# A nanobody against the toxin RelE

Our target is the toxin RelE from unclassified Candidatus Heimdallarchaeota.

Target sequence: MVKNHEFEVFLLPIASKELERLPKKIQKQIKDFLKNLNQPLLVSSRKLKGADDTYRVRIGDYRVLYKIYFEENIVVIIKIAHRKHAYK

Starting nanobody, numbered sequentially along the chain: QVQLVESVGGLVQPGDSLRLSCAASGPTFSDYDFAWFRQVPGKEREFVSHIARDGTIDYADSVEGRFTISRDSAKRTVYLQMNTLAPEDTAAYYCAATLLYLLNPDSGRLYSSWGQGTLVTVSS

Computed backbone of the complex, before any changes:
């Protein structure tokens, strides 16, 4: 299998804190998805209008917002939030 | 802004052990993830190990089972215990730190703070 870290993936500090608050099973599910973002063009997700190279994907009851920097080969995880957020 | 200072390395024989330490001074130690990298002159820098603030640890395949990374918040220090050293472990070893949570800790470009490096020589 190819591997190789074609893109480096990291979470901004606020996204990493959001992830740590989640139940461990959900943390693992989200981390497993994030590992696939090393090849972000192979991932199916919704591109957001009005923001360059910014995407949103649903994982269970949560949404993950990320941005791809193609020139730097980086994917930045910006936010992880429950999809029903009246108070967030 | 964290400053990192590695311990003095050394010259050792194959099979020996050596422990490196990396003292971190400056802002909050607990907010950083740390890594060790090594470099042989003329070659690209190589990942050795990473320890996250939550205790998650990663090793390069070439050192797993022989090297152990740890961190001590009270002493603000990161350690690399290197056992069963071989000539191919000869390199300058560097401690590095980042505030980012990296899913790919084996790349050095997202570490913002680096130590000066310390030479470990394993004679052949």

Every structure here is computed, and every verdict rests on a prediction about the interface rather than on a measured affinity.

## CDR3 and the target's strand

We begin with Y101E, which scores far below the starting design. In the binder's CDR3, Tyr101 lies against the target's Leu11 and Ser16, hydrogen bonds to Lys31, and pairs its backbone with that of Leu11. With glutamate there, the complex cannot be placed reliably. A negative charge might seem to suit the lysine, but it apparently cannot make up for the ring.

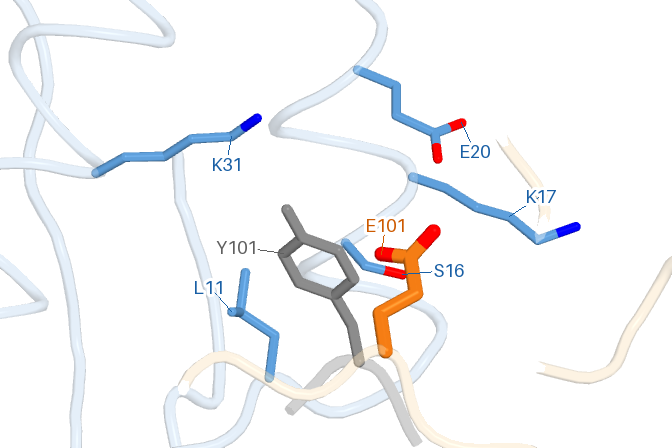
Y101E laid onto the earlier pose near Leu11, Ser16 and Lys31, with the old side chain gray, the new one orange and target residues blue. In every panel, a dashed line is a polar contact in that particular model; some don't hold up in repeat predictions, and the text doesn't count them.

L102F+L110M also scores far below the start, which remains our working design. Both of these binder leucines rest against the target's Phe10. The replacements are still hydrophobic, yet no trustworthy pose emerges. Shape may matter as much as oiliness, though we cannot tell which mutation is responsible.

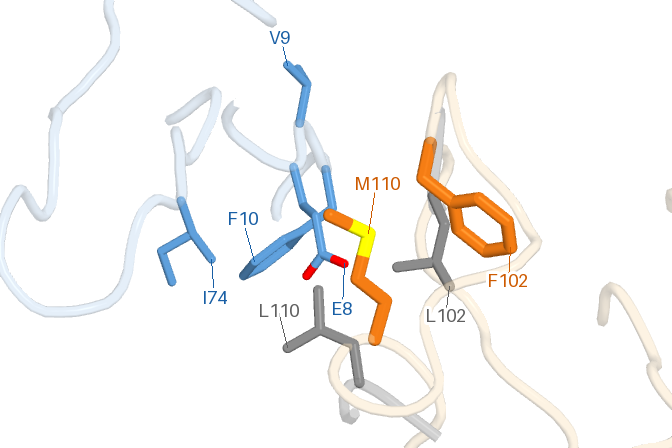
L102F+L110M beside the target's Glu8, Val9, Phe10 and Ile74.

Back at position 101, Y101H lands far below the working design. Histidine keeps a ring and can form hydrogen bonds, but the binding mode becomes uncertain. Being shorter and more polar than tyrosine, it may be unable to cover the target's Leu11 while reaching Lys31.

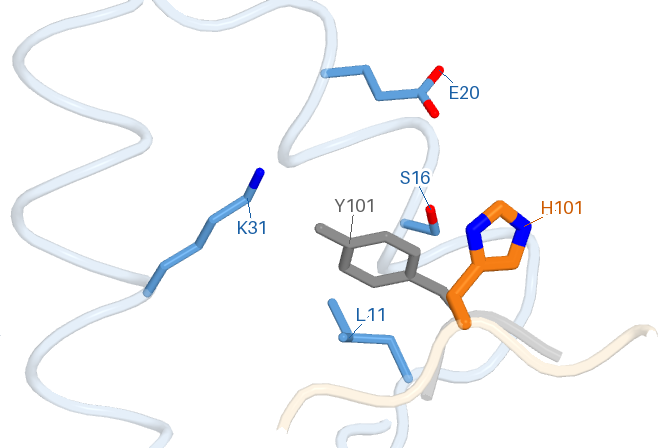
Y101H near the target's Leu11, Ser16 and Lys31.

Y101A scores far below as well. Alanine could in principle keep the backbone hydrogen bond to the target's Leu11, but it removes the ring and hydroxyl, and the model finds no dependable pose. That suggests the backbone pairing needs the side chain's support.

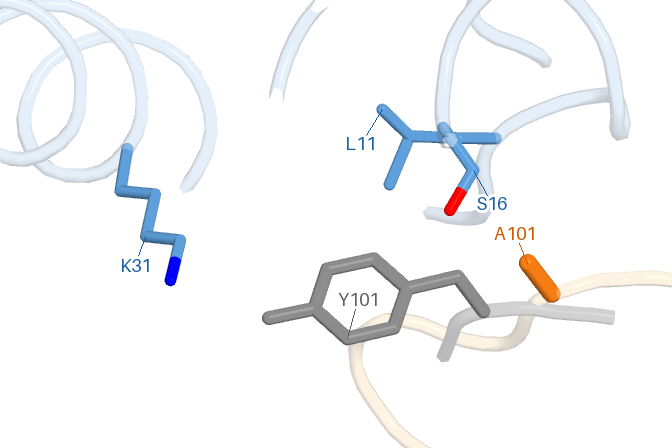
Y101A with the target's Leu11, Ser16 and Lys31.

With L102E+L110I, the design falls far below the working one, and its placement is again unreliable. Of the leucines against the target's Phe10, one becomes charged and the other branches closer to the backbone. A carboxylate is a poor partner for a phenyl ring, but this pair does not isolate its effect.

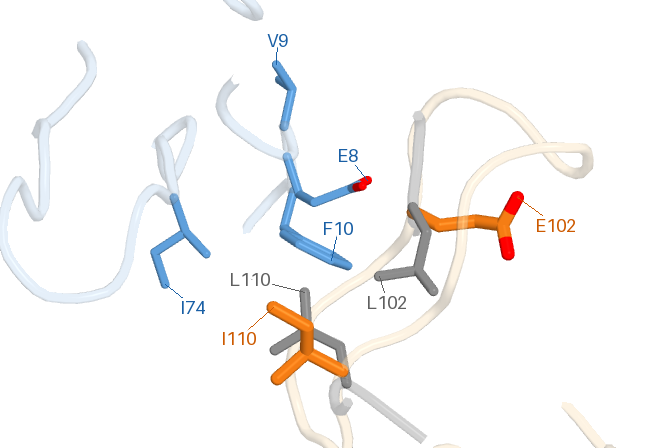
L102E+L110I around the target's Phe10, with Glu8, Val9 and Ile74.

Next, L100V+L110F scores above the working design and takes its place. The binder's Val100 touches the target's Phe10, as the leucine did. Phe110 keeps its own contact with Phe10 and extends to Glu8 and Ile74, so the broad ring plausibly covers more of this surface.

Elsewhere, the binder's Asp31 gains a salt bridge to Lys17, while Tyr101 loses touch with Ser16, and Ser107 and Arg109 sit less snugly against Glu8. This design alone cannot divide the credit between the mutations.

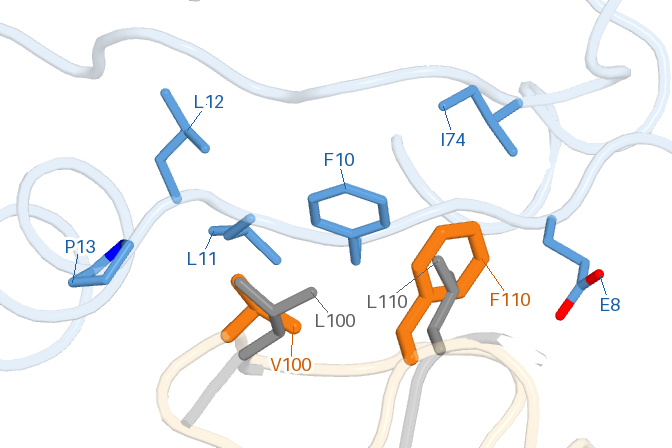
L100V+L110F alongside the target's Glu8, Phe10, Leu12 and Ile74.

N104R scores far below our new working design. The binder's Asn104 sits against the target's Glu8 and hydrogen bonds to the backbone of Val9. Arginine offers a charge to complement Glu8, yet leaves the pose unresolved. I would infer that a short amide fits this strand edge in a way that a long side chain cannot.

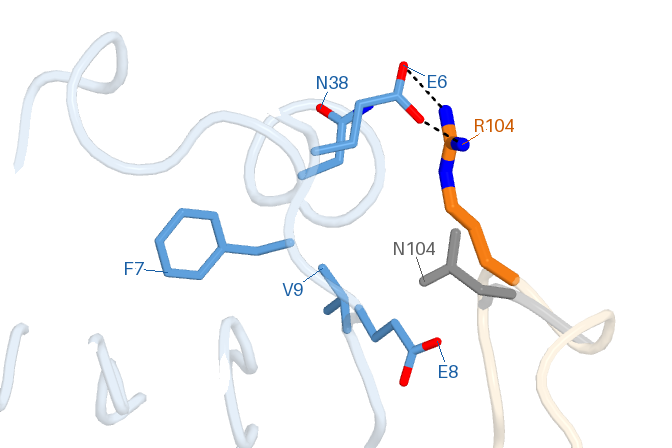
N104R near the target's Phe7, Glu8 and Val9.

## The CDR loops around the target's helices

R53F+Y101R comes in far below the working design. In CDR2, Arg53 was hydrogen bonding to the target's Ser16, which a phenylalanine side chain cannot do, and Tyr101 was lying against Leu11. No credible complex remains. Given the earlier designs, losing the tyrosine could be enough, so we learn little about position 53.

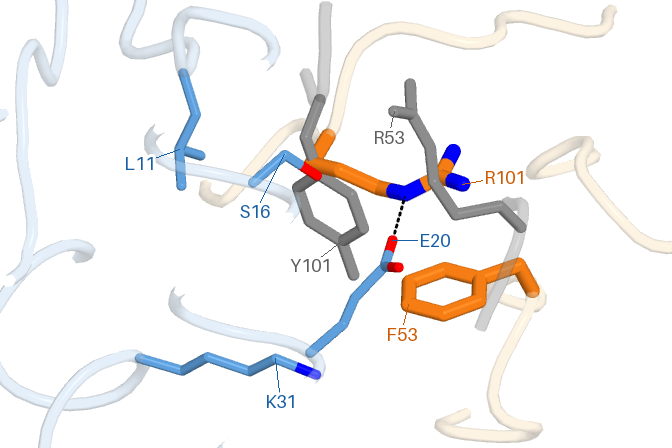
R53F+Y101R with the target's Leu11, Ser16, Glu20 and Lys31.

V100L scores above the working design, and we carry it forward. Where valine touches only the target's Phe10, the restored leucine also reaches Leu12 and Pro13, probably thanks to its extra length. Notice that we now differ from the start by L110F alone. The earlier gain therefore belongs to the phenylalanine, and the valine was holding it back.

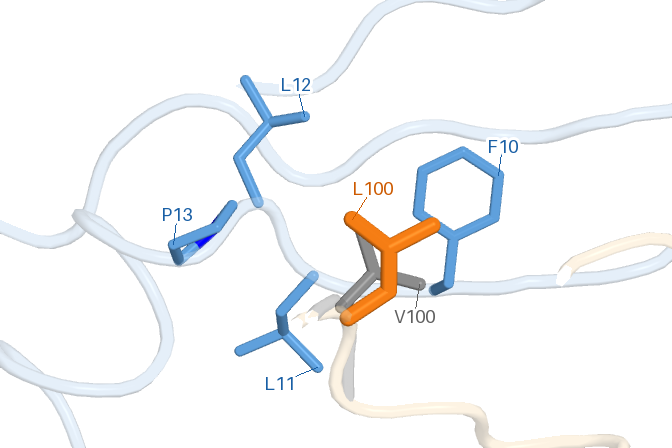
V100L beside the target's Phe10, Leu11, Leu12 and Pro13.

Now D54W, which scores below the working design. In the starting complex, the binder's Asp54 lay near the like charge of the target's Glu20, but by now it forms a salt bridge with Lys31. Tryptophan trades that bridge for contact with Glu20. Tyr101 regains Ser16, but the binder's Asp31 loses its bridge to Lys17, and Arg53 its hydrogen bond to Ser16. The added bulk seems a poor exchange for these polar interactions.

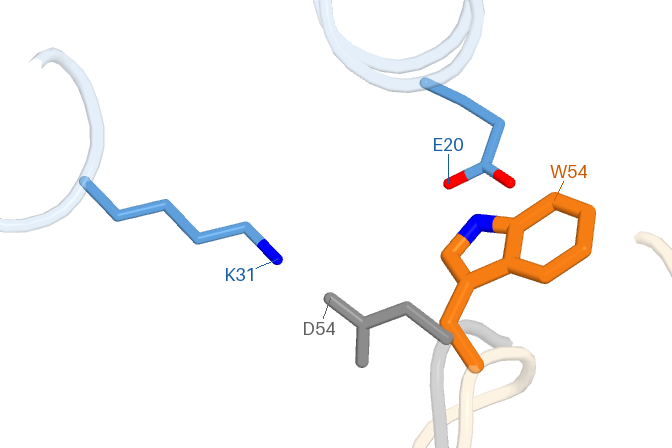
D54W with the target's Glu20 and Lys31.

Y101V drops far below the working design and gives no well-defined complex. Valine is hydrophobic, which might suit the target's Leu11, but it has neither tyrosine's reach nor its hydroxyl. A nonpolar side chain alone appears insufficient here.

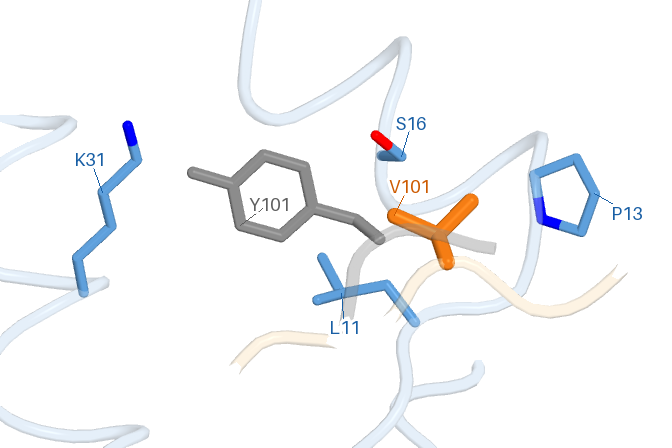
Y101V near the target's Leu11, Pro13, Ser16 and Lys31.

In CDR1, D31W scores far below the working design. The binder's Asp31 pairs with Lys17 on a target helix, and tryptophan replaces that small acid with a large neutral ring. The predicted docking becomes unreliable, so we cannot say whether the missing charge or the added bulk matters more.

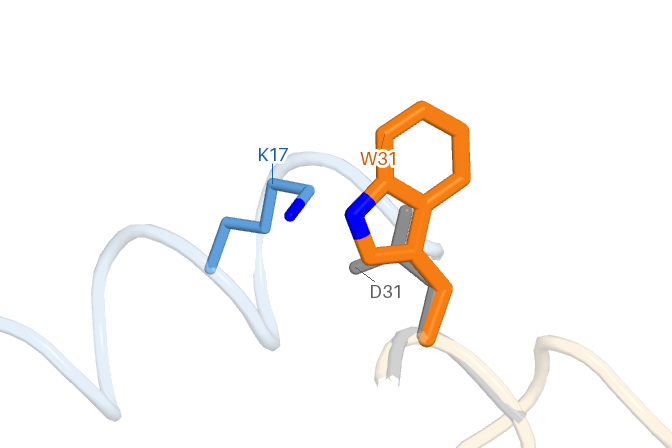
D31W laid onto the earlier pose, next to the target's Lys17.

## Along the flanks of CDR3

S107N puts the design far below the working one. The binder's Ser107 hydrogen bonds to the target's Glu8, whereas asparagine only rests against it. The binder's Arg109 also loses its salt bridge to that glutamate. A likely reading is that the larger side chain disturbs the polar arrangement around Glu8, even though the mutation looks mild.

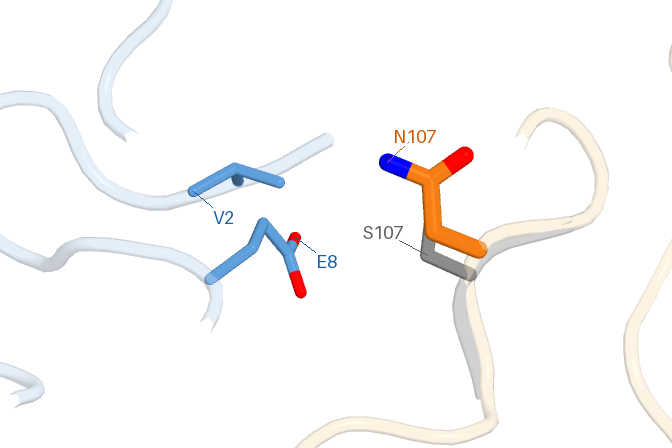
S107N with the target's Val2 and Glu8.

For L100S, the score is below the working design. Serine gives up the leucine's contacts with the target's Phe10, Leu12 and Pro13 and hydrogen bonds to the backbone of Leu11. The binder's Leu99 settles against Pro13, and Arg53 swaps its hydrogen bond to Ser16 for a salt bridge to Glu20, while Asp31 comes close to that same negative charge. As with valine, a smaller side chain seems to leave this nonpolar patch poorly covered.

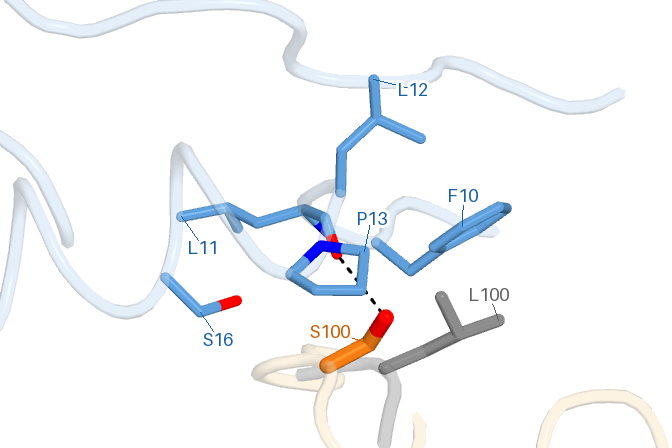
L100S near the target's Phe10, Leu11, Leu12 and Pro13.

## CDR1, CDR2 and the rim of the interface

D33A scores above the working design and replaces it. Neither aspartate nor alanine at this CDR1 position makes a consistent contact with the target, so the changes we see are elsewhere. The binder's Arg53 lets go of Ser16, lies along Lys17 and forms a salt bridge with Glu20, while Tyr101 recovers its contact with Ser16. Removing a nearby negative charge may free the arginine to face the target, but the contacts do not establish that.

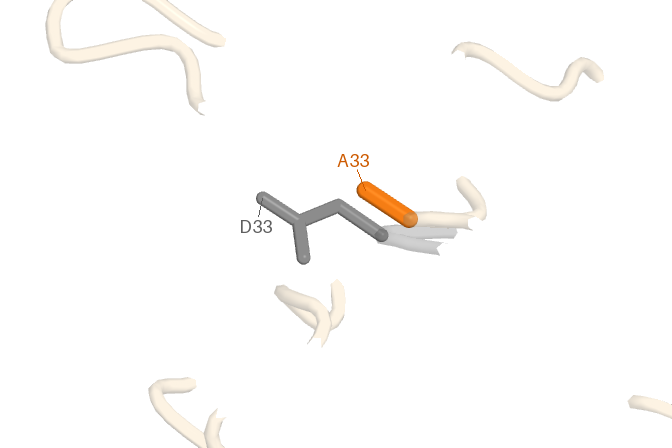
D33A, with no target residue close enough to be drawn.

D54G then scores below the working design. Glycine makes no lasting contact, so the salt bridge to the target's Lys31 disappears, and the binder's Tyr101 slips away from Ser16. Both a large replacement and a tiny one have now cost us that bridge and lowered the score, which points to the charge as the useful feature.

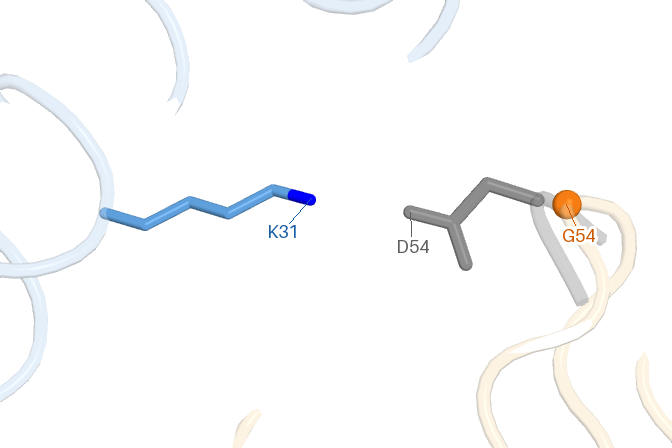
D54G beside the target's Lys31.

Y101D scores far below the working design. Tyr101 here touches the target's Leu11 and Ser16 and hydrogen bonds to Lys31, and with aspartate the pose is no longer dependable. As with glutamate, a possible charge pair does not seem to replace a long aromatic side chain with a polar tip.

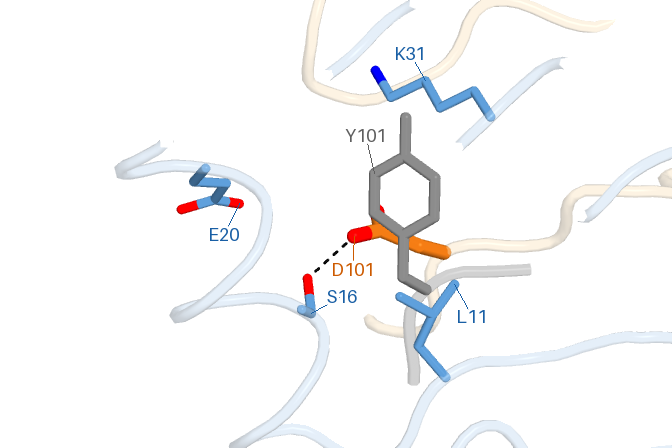
Y101D among the target's Leu11, Ser16, Glu20 and Lys31.

R109K scores about level with the working design, so we keep arginine. The binder's Arg109 forms a salt bridge with the target's Glu8, hydrogen bonds to the backbone of Glu72 and leans on Ile74. Lysine retains only the salt bridge, suggesting that the positive charge does most of the work.

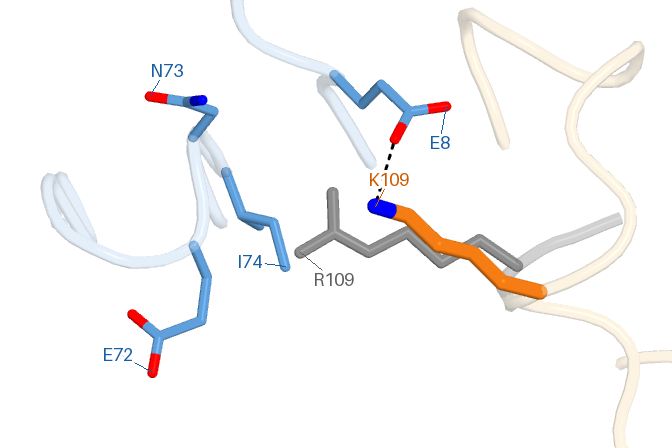
R109K with the target's Glu8, Glu72, Asn73 and Ile74.

L99D is also roughly even with the working design and is not adopted. The binder's Leu99 only grazes the target's Pro13, and aspartate makes fuller contact without a clear benefit. This CDR3 position probably lies far enough toward the rim to tolerate a charge.

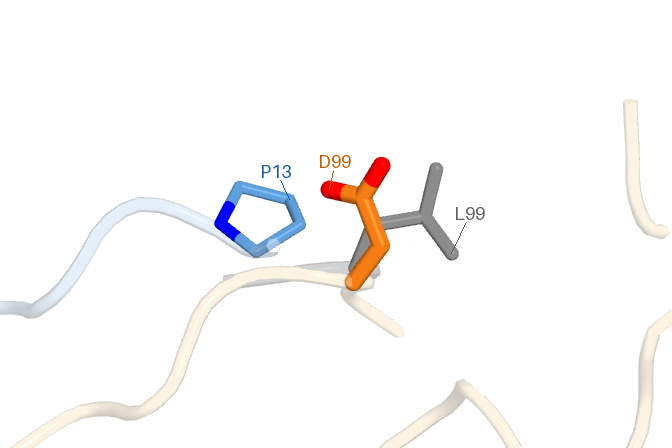
L99D next to the target's Pro13.

## What this target asks of a binder

The best design overall carries D33A+L110F. It scores far above the start, and its interface is predicted with confidence.

Final sequence: QVQLVESVGGLVQPGDSLRLSCAASGPTFSDYAFAWFRQVPGKEREFVSHIARDGTIDYADSVEGRFTISRDSAKRTVYLQMNTLAPEDTAAYYCAATLLYLLNPDSGRFYSSWGQGTLVTVSS

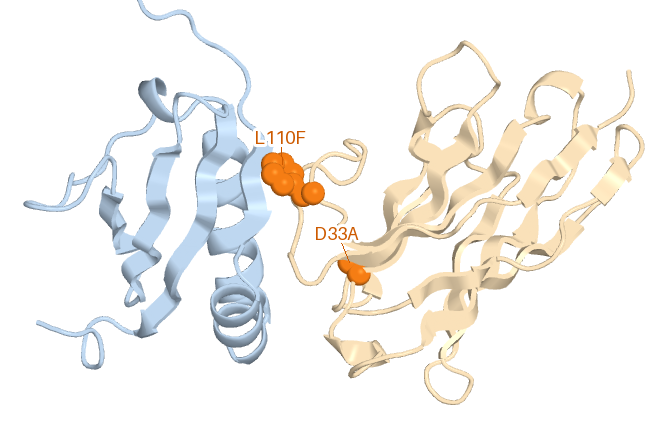
The final complex, with the target pale blue, the binder pale orange and the side chains that differ from the start as orange spheres.

The predictions favor a CDR3 that runs along the target's strand, with the binder's Tyr101 and Leu103 pairing backbone to backbone with Leu11 and Val9. Leu103 also contacts the target's Leu34, though it was never varied. Position 101 wants tyrosine, since every replacement tried scores far below it. Around the target's Phe10, the predictions prefer leucine at 100 and phenylalanine at 110. Leu102 belongs to the same cluster, but was changed only in combination.

Near the target's Glu8, they favor compact polar side chains, Asn104 and Ser107, and a positive charge at 109, either arginine or lysine. On the helices, they favor complementary charges: the binder's Asp31 with Lys17, Arg53 with Glu20, and Asp54 with Lys31. Just behind the contact surface, alanine is preferred to aspartate at 33.

The changes to avoid, on these predictions, are replacing Tyr101, shrinking Leu100, enlarging Asn104 or Ser107, and giving up the acids at 31 and 54.